# Fitting a minibinder to a charged and oily site

Charged side chains favour water or an opposite charge, while hydrophobic ones favour burial. A binder must accommodate both at this site on a Streptomyces nitroreductase family deazaflavin-dependent oxidoreductase, where arginines lie among leucines and phenylalanines. Every structure and outcome here is predicted, and none is measured.

Target sequence: MTSPHPAPQRPPLPLGVKRFVARLPVHLYRIGLGPLFGRRLLLLIHTGRTSGLTRKTVVEVVECDRTGGSWTVASGFGPRAQWYRNLLHTPQATIQVGRRYYPVTAQPVTPEEGGRLMARYAPRHPLAARLLCRFMGYEVDGSEAGYRRVGESIPFLRLEAAPGSF

Starting 63-residue minibinder: QSRRIEIAIELFFVVFHFLEAYDDFQRYEDDDDGGGGDTPERAEILYEIANKLLSLFFEVLSQ

Computed backbone of the complex, before any changes:
């Protein structure tokens, strides 16, 4: 399948290089640079649902509640993401936010709550919301109701720390 | 201008989303928890989008 566009194509990078680049944020957390990401990202330390192996994934914090010790994350590209499936199977996990580690339990978010989350997220991050929704195939008109409808379809998880641990 | 910096920061985090999805879809061989849910062609599209957005990020910063 050839493109009609005249632009020259670059040779693709080797797969190992692309995978290394994609894992850079995990490496940054490992060497102690997690504080660079503040509260916008977290390192999720989760358990493989079949292997039992410890896995590490960096994800965006859609919303956090300091007073309640909770962080909400999204599987924006769908429910088949490995980290999302792992947390559904084994909800006990550890997160690193900045310098601190928190043991958490993951809980699914209802579609109604997901809609409210997305409606709050989009005004705070309007460029990100439009780009991410467009790639996920959702029509966005910029309205609160439109983003609420999108959020009802997104798999969110709420990660909750025990009260004494935060 | 602070608006330009805000746009660049948001682009950076959007790029991260696409790279993270690429990594998750490509980890099939490194994870005993079942196969990836997607094709290598789709994973490559995510990486290409990430590259285009990263280029835009640098353009915004250079203005």
């Amino acid at each position: 399948m050839t493109s009609p566009h005249p632009a020259p194509q670059r040779p693709p990078l080797p797969l190992g290089v692309k995978r290394f680049v994609a894992r850079l944020p995990v490496h940054l957390y490992r060497i102690g640079l997690g504080p660079l990401f503040g509260r916008r990202l977290l390192l999720l330390i989760h358990t493989g649902r079949t292997s039992g192996l410890t896995r590490k994934t960096v994800v965006e914090v859609v919303e956090c509640d300091r007073t309640g010790g909770s962080w909400t994350v999204a599987s924006g590209f769908g429910p088949r993401a490995q980290w999302y499936r792992n947390l559904l199977h084994t909800p006990q996990a550890t997160i690193q936010v900045g310098r601190r580690y928190y043991p958490v339990t993951a809980q699914p978010v209802t579609p109604e709550e997901g809609g409210r989350l997305m409606a709050r997220y989009a005004p705070r991050h309007p460029l990100a919301a439009r780009l991410l929704c467009r790639f996920m195939g959702y029509e966005v008109d910029g309205s609160e109701a439109g983003y609420r409808r999108v959020g009802e379809s997104i798999p969110f998880l709420r990660l909750e720390a025990a009260p004494g641990s935060f | 201008q602070s608006r330009r910096i805000e746009i660049a920061i948001e682009l950076f985090f959007v790029v991260f989303h696409f790279l993270e999805a690429y990594d998750d879809f490509q980890r099939y061989e490194d994870d005993d928890d079942g196969g990836g849910g997607d094709t290598p062609e789709r994973a490559e599209i995510l990486y290409e989008i990430a590259n285009k957005l990263l280029s835009l990020f640098f353009e915004v910063l250079s203005q």

Each round alters the baseline, the best design so far. Replaced residues belong to the binder, and their contact partners to the target.

## Round 1: D31E, D38E and N51E

Q: In helix 1, D31 forms a salt bridge with target R55. Loop residue D38 and helix 2 residue N51 have no steady partners. Are D31E, D38E and N51E predicted to be deleterious to binding?

A: No, they are predicted to be advantageous, and all enter the baseline. E31 keeps the bridge, touches G48 and hydrogen-bonds to T50 and S51. E38 pairs with R80, while E51 only grazes L13. The added polar contacts may help, but no single replacement can take the credit.

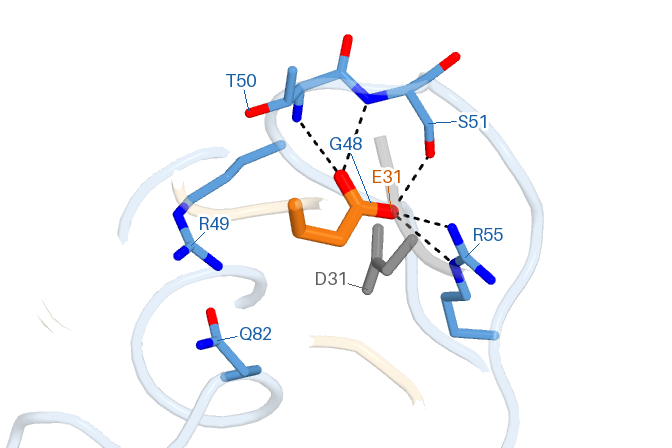
D31E near target G48, T50, S51 and R55, with the old binder laid onto the new pose (old side chain gray, new orange, target blue). Each close-up shows one of several predicted models, with close polar atoms joined by dashes; the description keeps to bonds found in a majority of the models.

## Round 2: E31D

Q: E31 engages target G48, T50, S51 and R55. Is the E31D variant likely to gain or lose affinity?

A: Likely neither; predicted affinity holds, and the baseline keeps E31. The shorter aspartate merely brushes T50. New contacts from binder D32 to T50 and binder G35 to R85 may compensate.

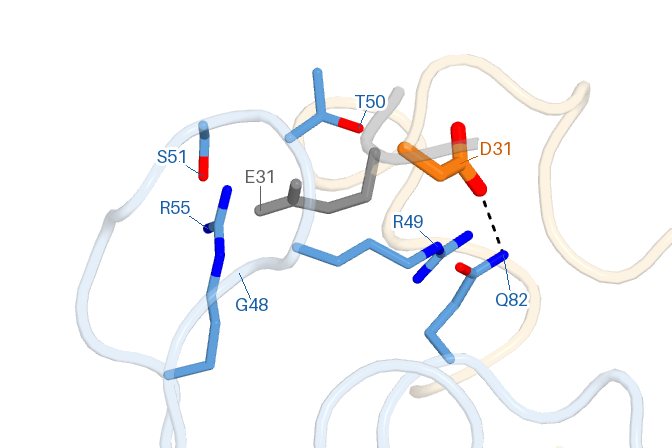
E31D near target G48, T50, S51 and R55.

## Round 3: D23F and E44Y

Q: D23 in helix 1 rests against target A22 and forms a salt bridge with R23. E44 in helix 2 pairs with K18. With D23F and E44Y, would you expect a stronger or weaker binder?

A: Far weaker, by prediction, so both are dropped. F23 lies against L15, K18, R19 and A22, while Y44 finds no lasting partner. The new packing apparently cannot repay the lost charge pairs.

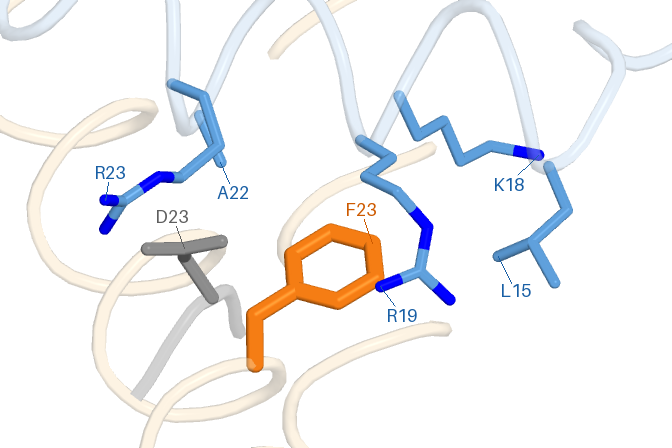
D23F among target L15, K18, R19, A22 and R23.

## Round 4: D23Q

Q: D23 pairs with target R23 and touches A22. Does D23Q alone favour or disfavour predicted binding?

A: It disfavours it, and D23 stays. Glutamine still touches R23 but cannot form a salt bridge, which suggests that the negative charge matters.

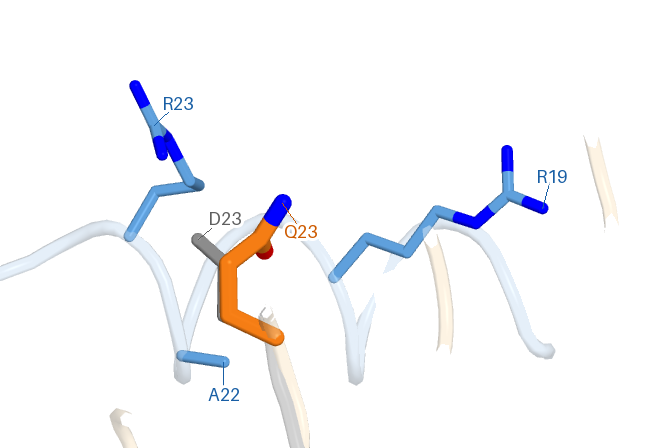
D23Q beside target R19, A22 and R23.

## Round 5: D24N, D32E and E38A

Q: D24 in helix 1 hydrogen-bonds to the backbone of target Q82 and W83. In the binder's loop, D32 pairs with R49 and R85, and E38 with R80. Do D24N, D32E and E38A strengthen modelled binding?

A: No, modelled binding weakens, and none is kept. N24 touches A81 and Q82 without the backbone bonds, E32 retains only R49, and A38 loses R80. Any of these losses could be responsible.

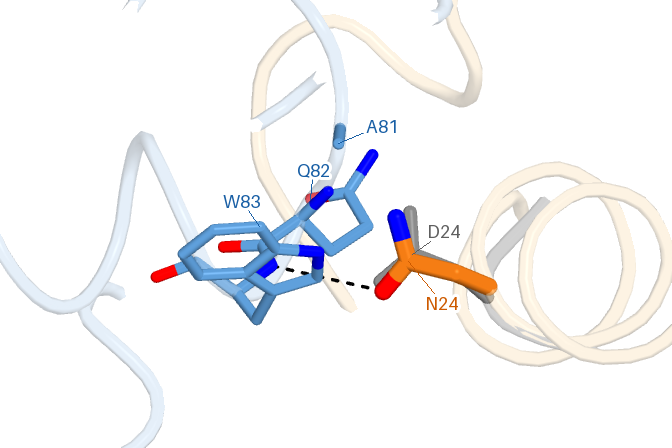
D24N beside target A81, Q82 and W83.

## Round 6: H17L and I45R

Q: H17 in helix 1 hydrogen-bonds to target E60 and touches L132. I45 in helix 2 has no steady contact. Are H17L and I45R expected to harm binding?

A: No, they are expected to help, and both join the baseline. L17 sits against E60 without the hydrogen bond. Binder R45 and R42 now lie against target F135, and binder F13 reaches F37. Better packing may explain the gain, although other contacts disappear and neither replacement is tested alone.

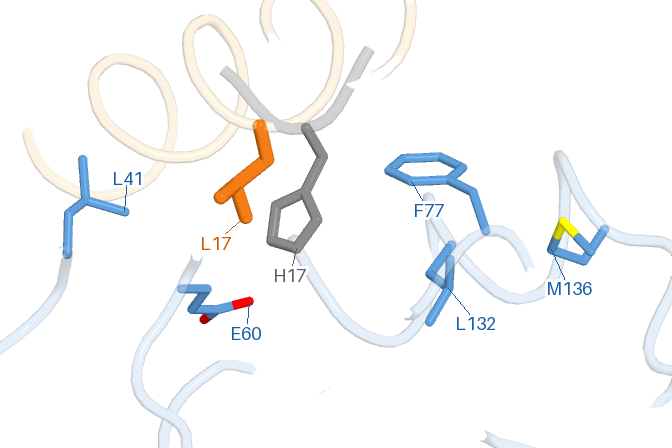
H17L among target L41, E60, F77, L132 and M136.

## Round 7: E20A

Q: E20 in helix 1 lies against target T57 and V58. Assess whether E20A is likely to gain or lose affinity.

A: It is predicted to gain affinity and is carried forward. A20 keeps the V58 contact, and binder L17 now reaches L41. A small nonpolar group plausibly fits better than a carboxylate that has no salt bridge.

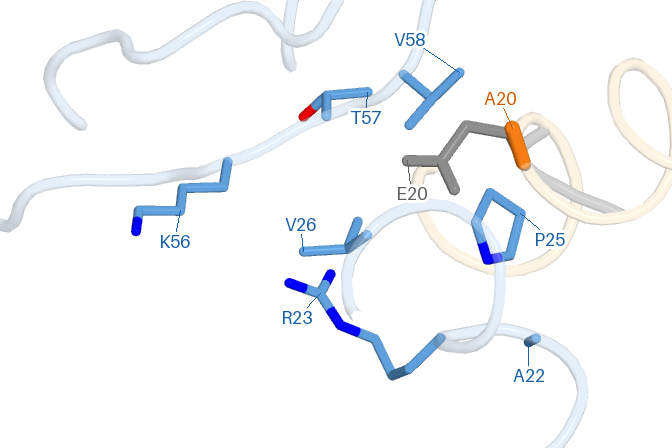
E20A near target A22, P25, T57 and V58.

## Round 8: E10K

Q: E10 in helix 1 pairs with target R40, hydrogen-bonds to H125 and touches L127. If E10K were made, would you predict a stronger or weaker binder?

A: Far weaker in the prediction, so E10 stays. The variant cannot be placed on the target with confidence, leaving its contacts unknown. Lysine probably turns attraction to R40 into repulsion.

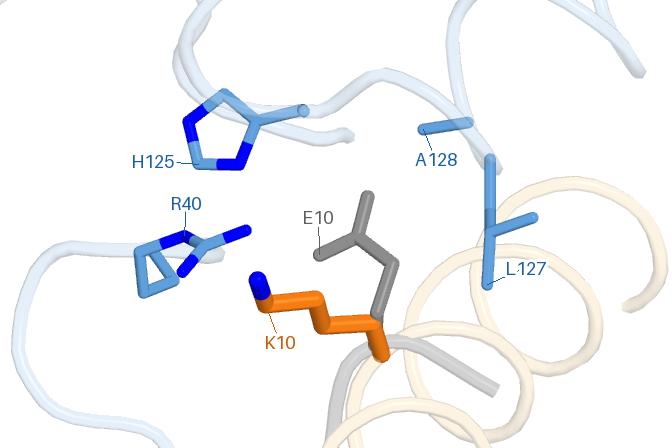
E10K near target R40, H125, L127 and A128.

## Round 9: F16Y and D23N

Q: F16 in helix 1 nestles against target P25, L28 and F37, while D23 pairs with R23. Do F16Y and D23N favour or disfavour computed binding?

A: They disfavour it, and the baseline stands. Y16 touches P25 and L41, and N23 only A22. Losing the salt bridge fits the earlier results at position 23, so the tyrosine's own effect remains unclear.

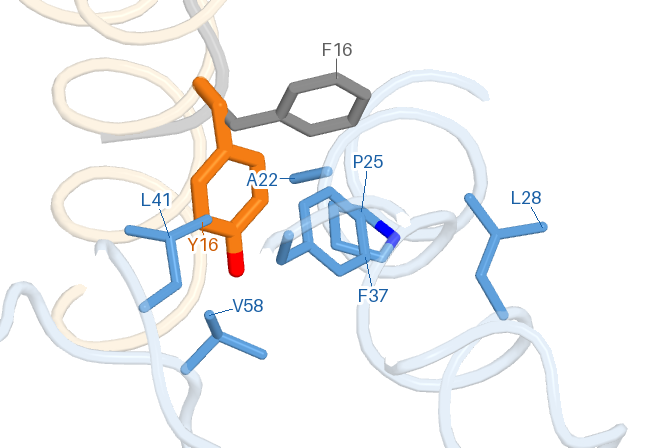
F16Y among target P25, L28, F37 and L41.

## Round 10: Y28N

Q: Y28 in helix 1 has no steady partner at this stage. Does Y28N strengthen predicted binding?

A: No, predicted binding stays about the same, and Y28 remains. N28 hydrogen-bonds to target R55 and touches Q82. Such bonds may do little more than replace bonds to water.

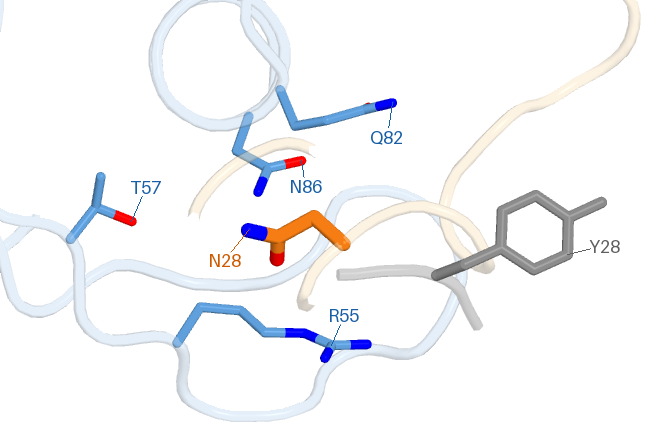
Y28N near target R55, T57, Q82 and N86, with the old binder laid onto the new pose.

## Round 11: V14L

Q: V14 in helix 1 touches target A128. Is V14L deleterious to modelled binding?

A: No, it is modelled as advantageous and enters the baseline. L14 reaches L127 and L131 as well as A128, so the longer side chain probably buries more of this hydrophobic helix.

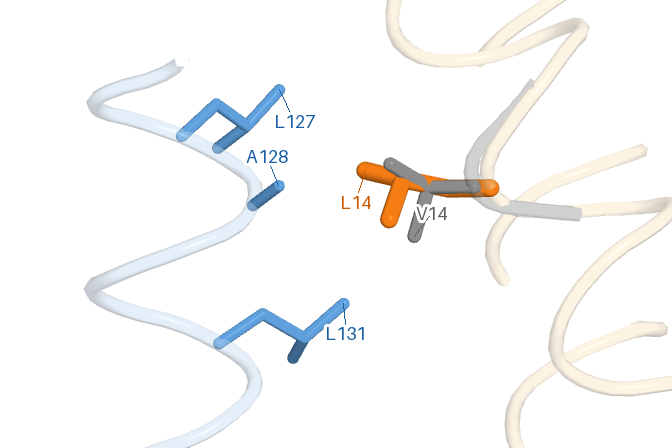
V14L against target L127, A128 and L131.

## Round 12: E29R, E31D and G36D

Q: E29 in helix 1 grazes target Q82, and E31 engages G48 through S51 and R55. The backbone of loop residue G36 hydrogen-bonds to R85. Are E29R, E31D and G36D likely to raise or lower affinity?

A: Likely neither; computed affinity holds, and the baseline is unchanged. R29 still hardly reaches Q82, D31 keeps most of the glutamate's contacts, and the D36 backbone bonds to R80 instead. These look like even exchanges.

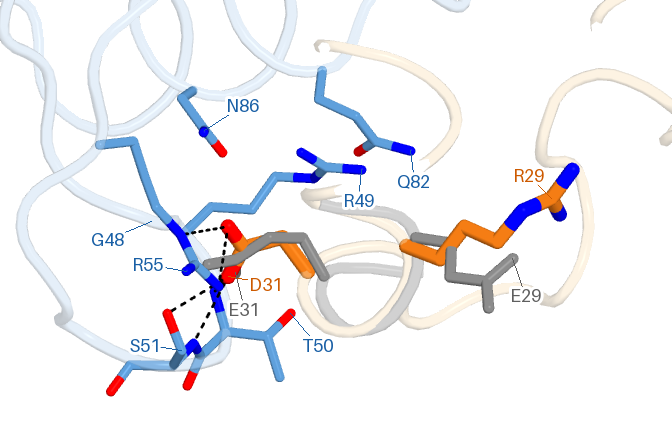
E31D and E29R near target R49, T50, S51, R55 and Q82.

## Round 13: G36D and Y47E

Q: G36 bonds to target R85, while Y47 in helix 2 covers L13, K18 and V21. Would you expect G36D with Y47E to give a stronger or weaker binder?

A: Weaker, as modelled, and neither is kept. D36 gains a salt bridge with R80, but E47 touches only K18, and binder D32 loses R49. Since G36D is tolerated in round 12, lost aromatic packing is the likelier cause, though unproven.

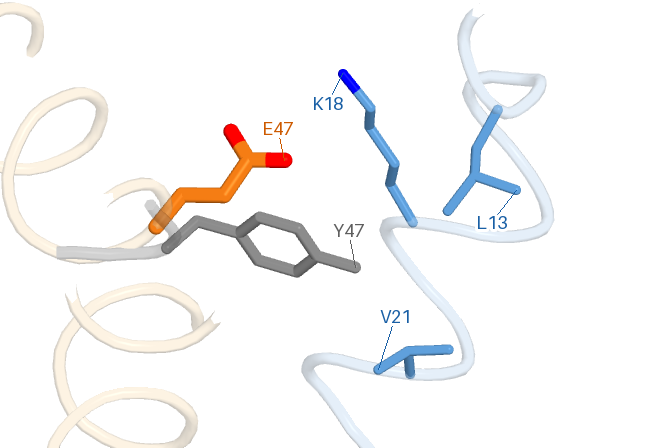
Y47E beside target L13, K18 and V21.

## Round 14: E31Y

Q: E31 hydrogen-bonds to target R49, T50 and S51 and pairs with R55. Does E31Y favour or disfavour predicted binding?

A: It disfavours it, so E31 stays. Y31 makes no stable contact, and binder D24, R27 and Y28 lose hydrogen bonds. Aspartate gives up most of this position's contacts harmlessly in round 2, so tyrosine's bulk or lack of charge may be the trouble.

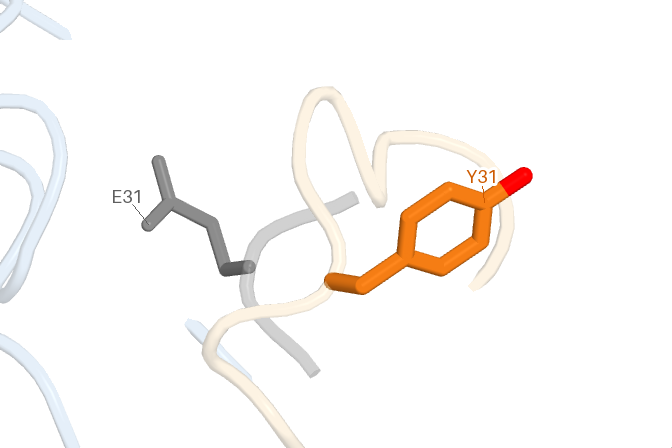
E31Y, with the old binder laid onto the new pose.

## Round 15: F25A

Q: F25 in helix 1 leans on target R80 and A81. Is F25A expected to strengthen binding?

A: No, expected binding is much the same, and F25 remains. A25 only skims Q82, while binder F18 gains contact with L132 and binder E38 with R80. The ring appears dispensable.

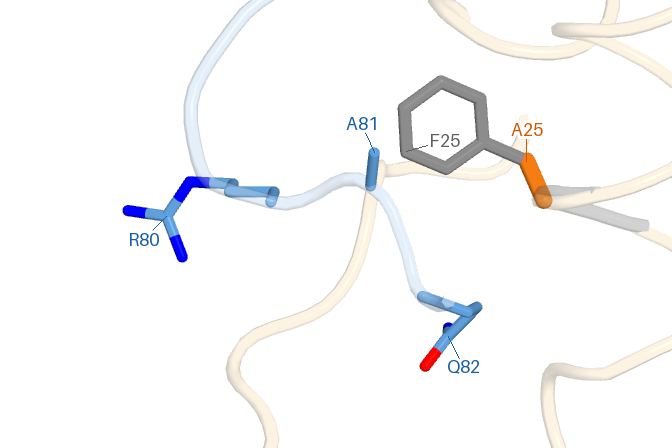
F25A beside target R80, A81 and Q82.

## Round 16: R27Q and G36E

Q: R27 in helix 1 hydrogen-bonds to the backbone of target R19, close to the positive charges of R19 and R23. G36 bonds to R85. Are R27Q and G36E predicted to be deleterious to binding?

A: Yes, the prediction is deleterious, and both are dropped. Q27 hydrogen-bonds to R23, R55, K56 and T57, but E36 scarcely reaches R80 or R85. Binder D24 and Y28 also lose their bonds to T57 and R23, respectively. These losses may outweigh any relief from repulsion.

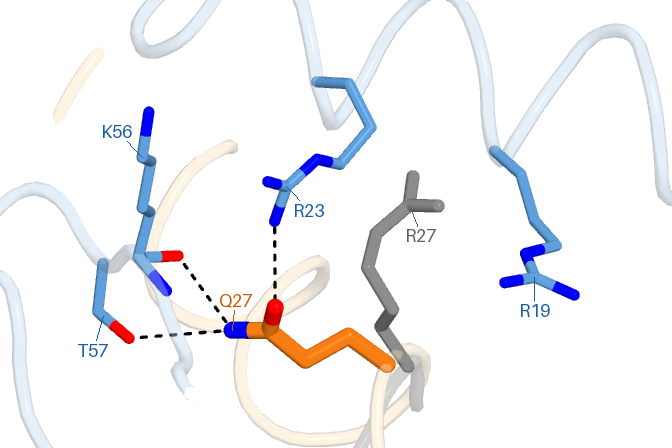
R27Q among target R19, R23, K56 and T57.

## What this target wants from a binder

The best design is the baseline from round 11, carrying V14L, H17L, E20A, D31E, D38E, I45R and N51E. It is predicted to bind far better than the start, with a confidently modelled interface.

Final sequence: QSRRIEIAIELFFLVFLFLAAYDDFQRYEDEDDGGGGETPERAERLYEIAEKLLSLFFEVLSQ

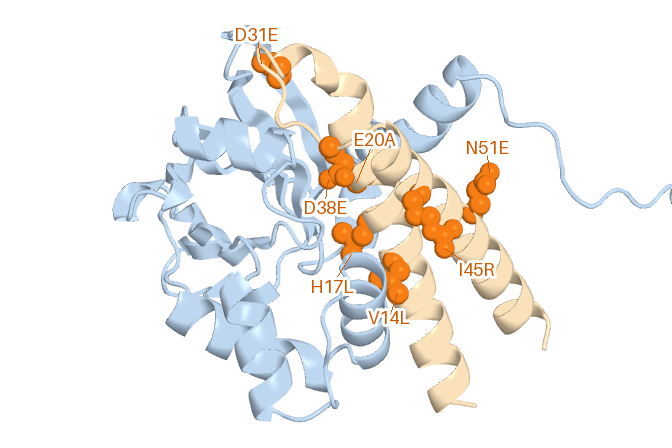
The final complex, with the target pale blue, the binder pale orange and side chains that differ from the start as orange spheres.

The predictions favour a hydrophobic face on binder helix 1. Leucine at 14 meets target L127, A128 and L131, and a small alanine at 20 meets V58. Binder F12, F13, F16 and L17 cover the patch around target F37 and L41, although L17's benefit appears only together with R45. From helix 2, R45 contacts target F135, and aromatic Y47 covers L13, K18 and V21.

Around this face, the predictions favour acids: binder E10 for target R40, D23 for R23, and either glutamate or aspartate at 31 near R55. Combined replacements give less direct support for keeping binder D24, D32, E38 and E44. Positions 25 and 28 tolerate the smaller residues tried.

The changes to avoid are reversing the charge at 10, neutralising 23, trading interface acids for aromatic rings, and placing glutamate at 20 or, probably, at 47.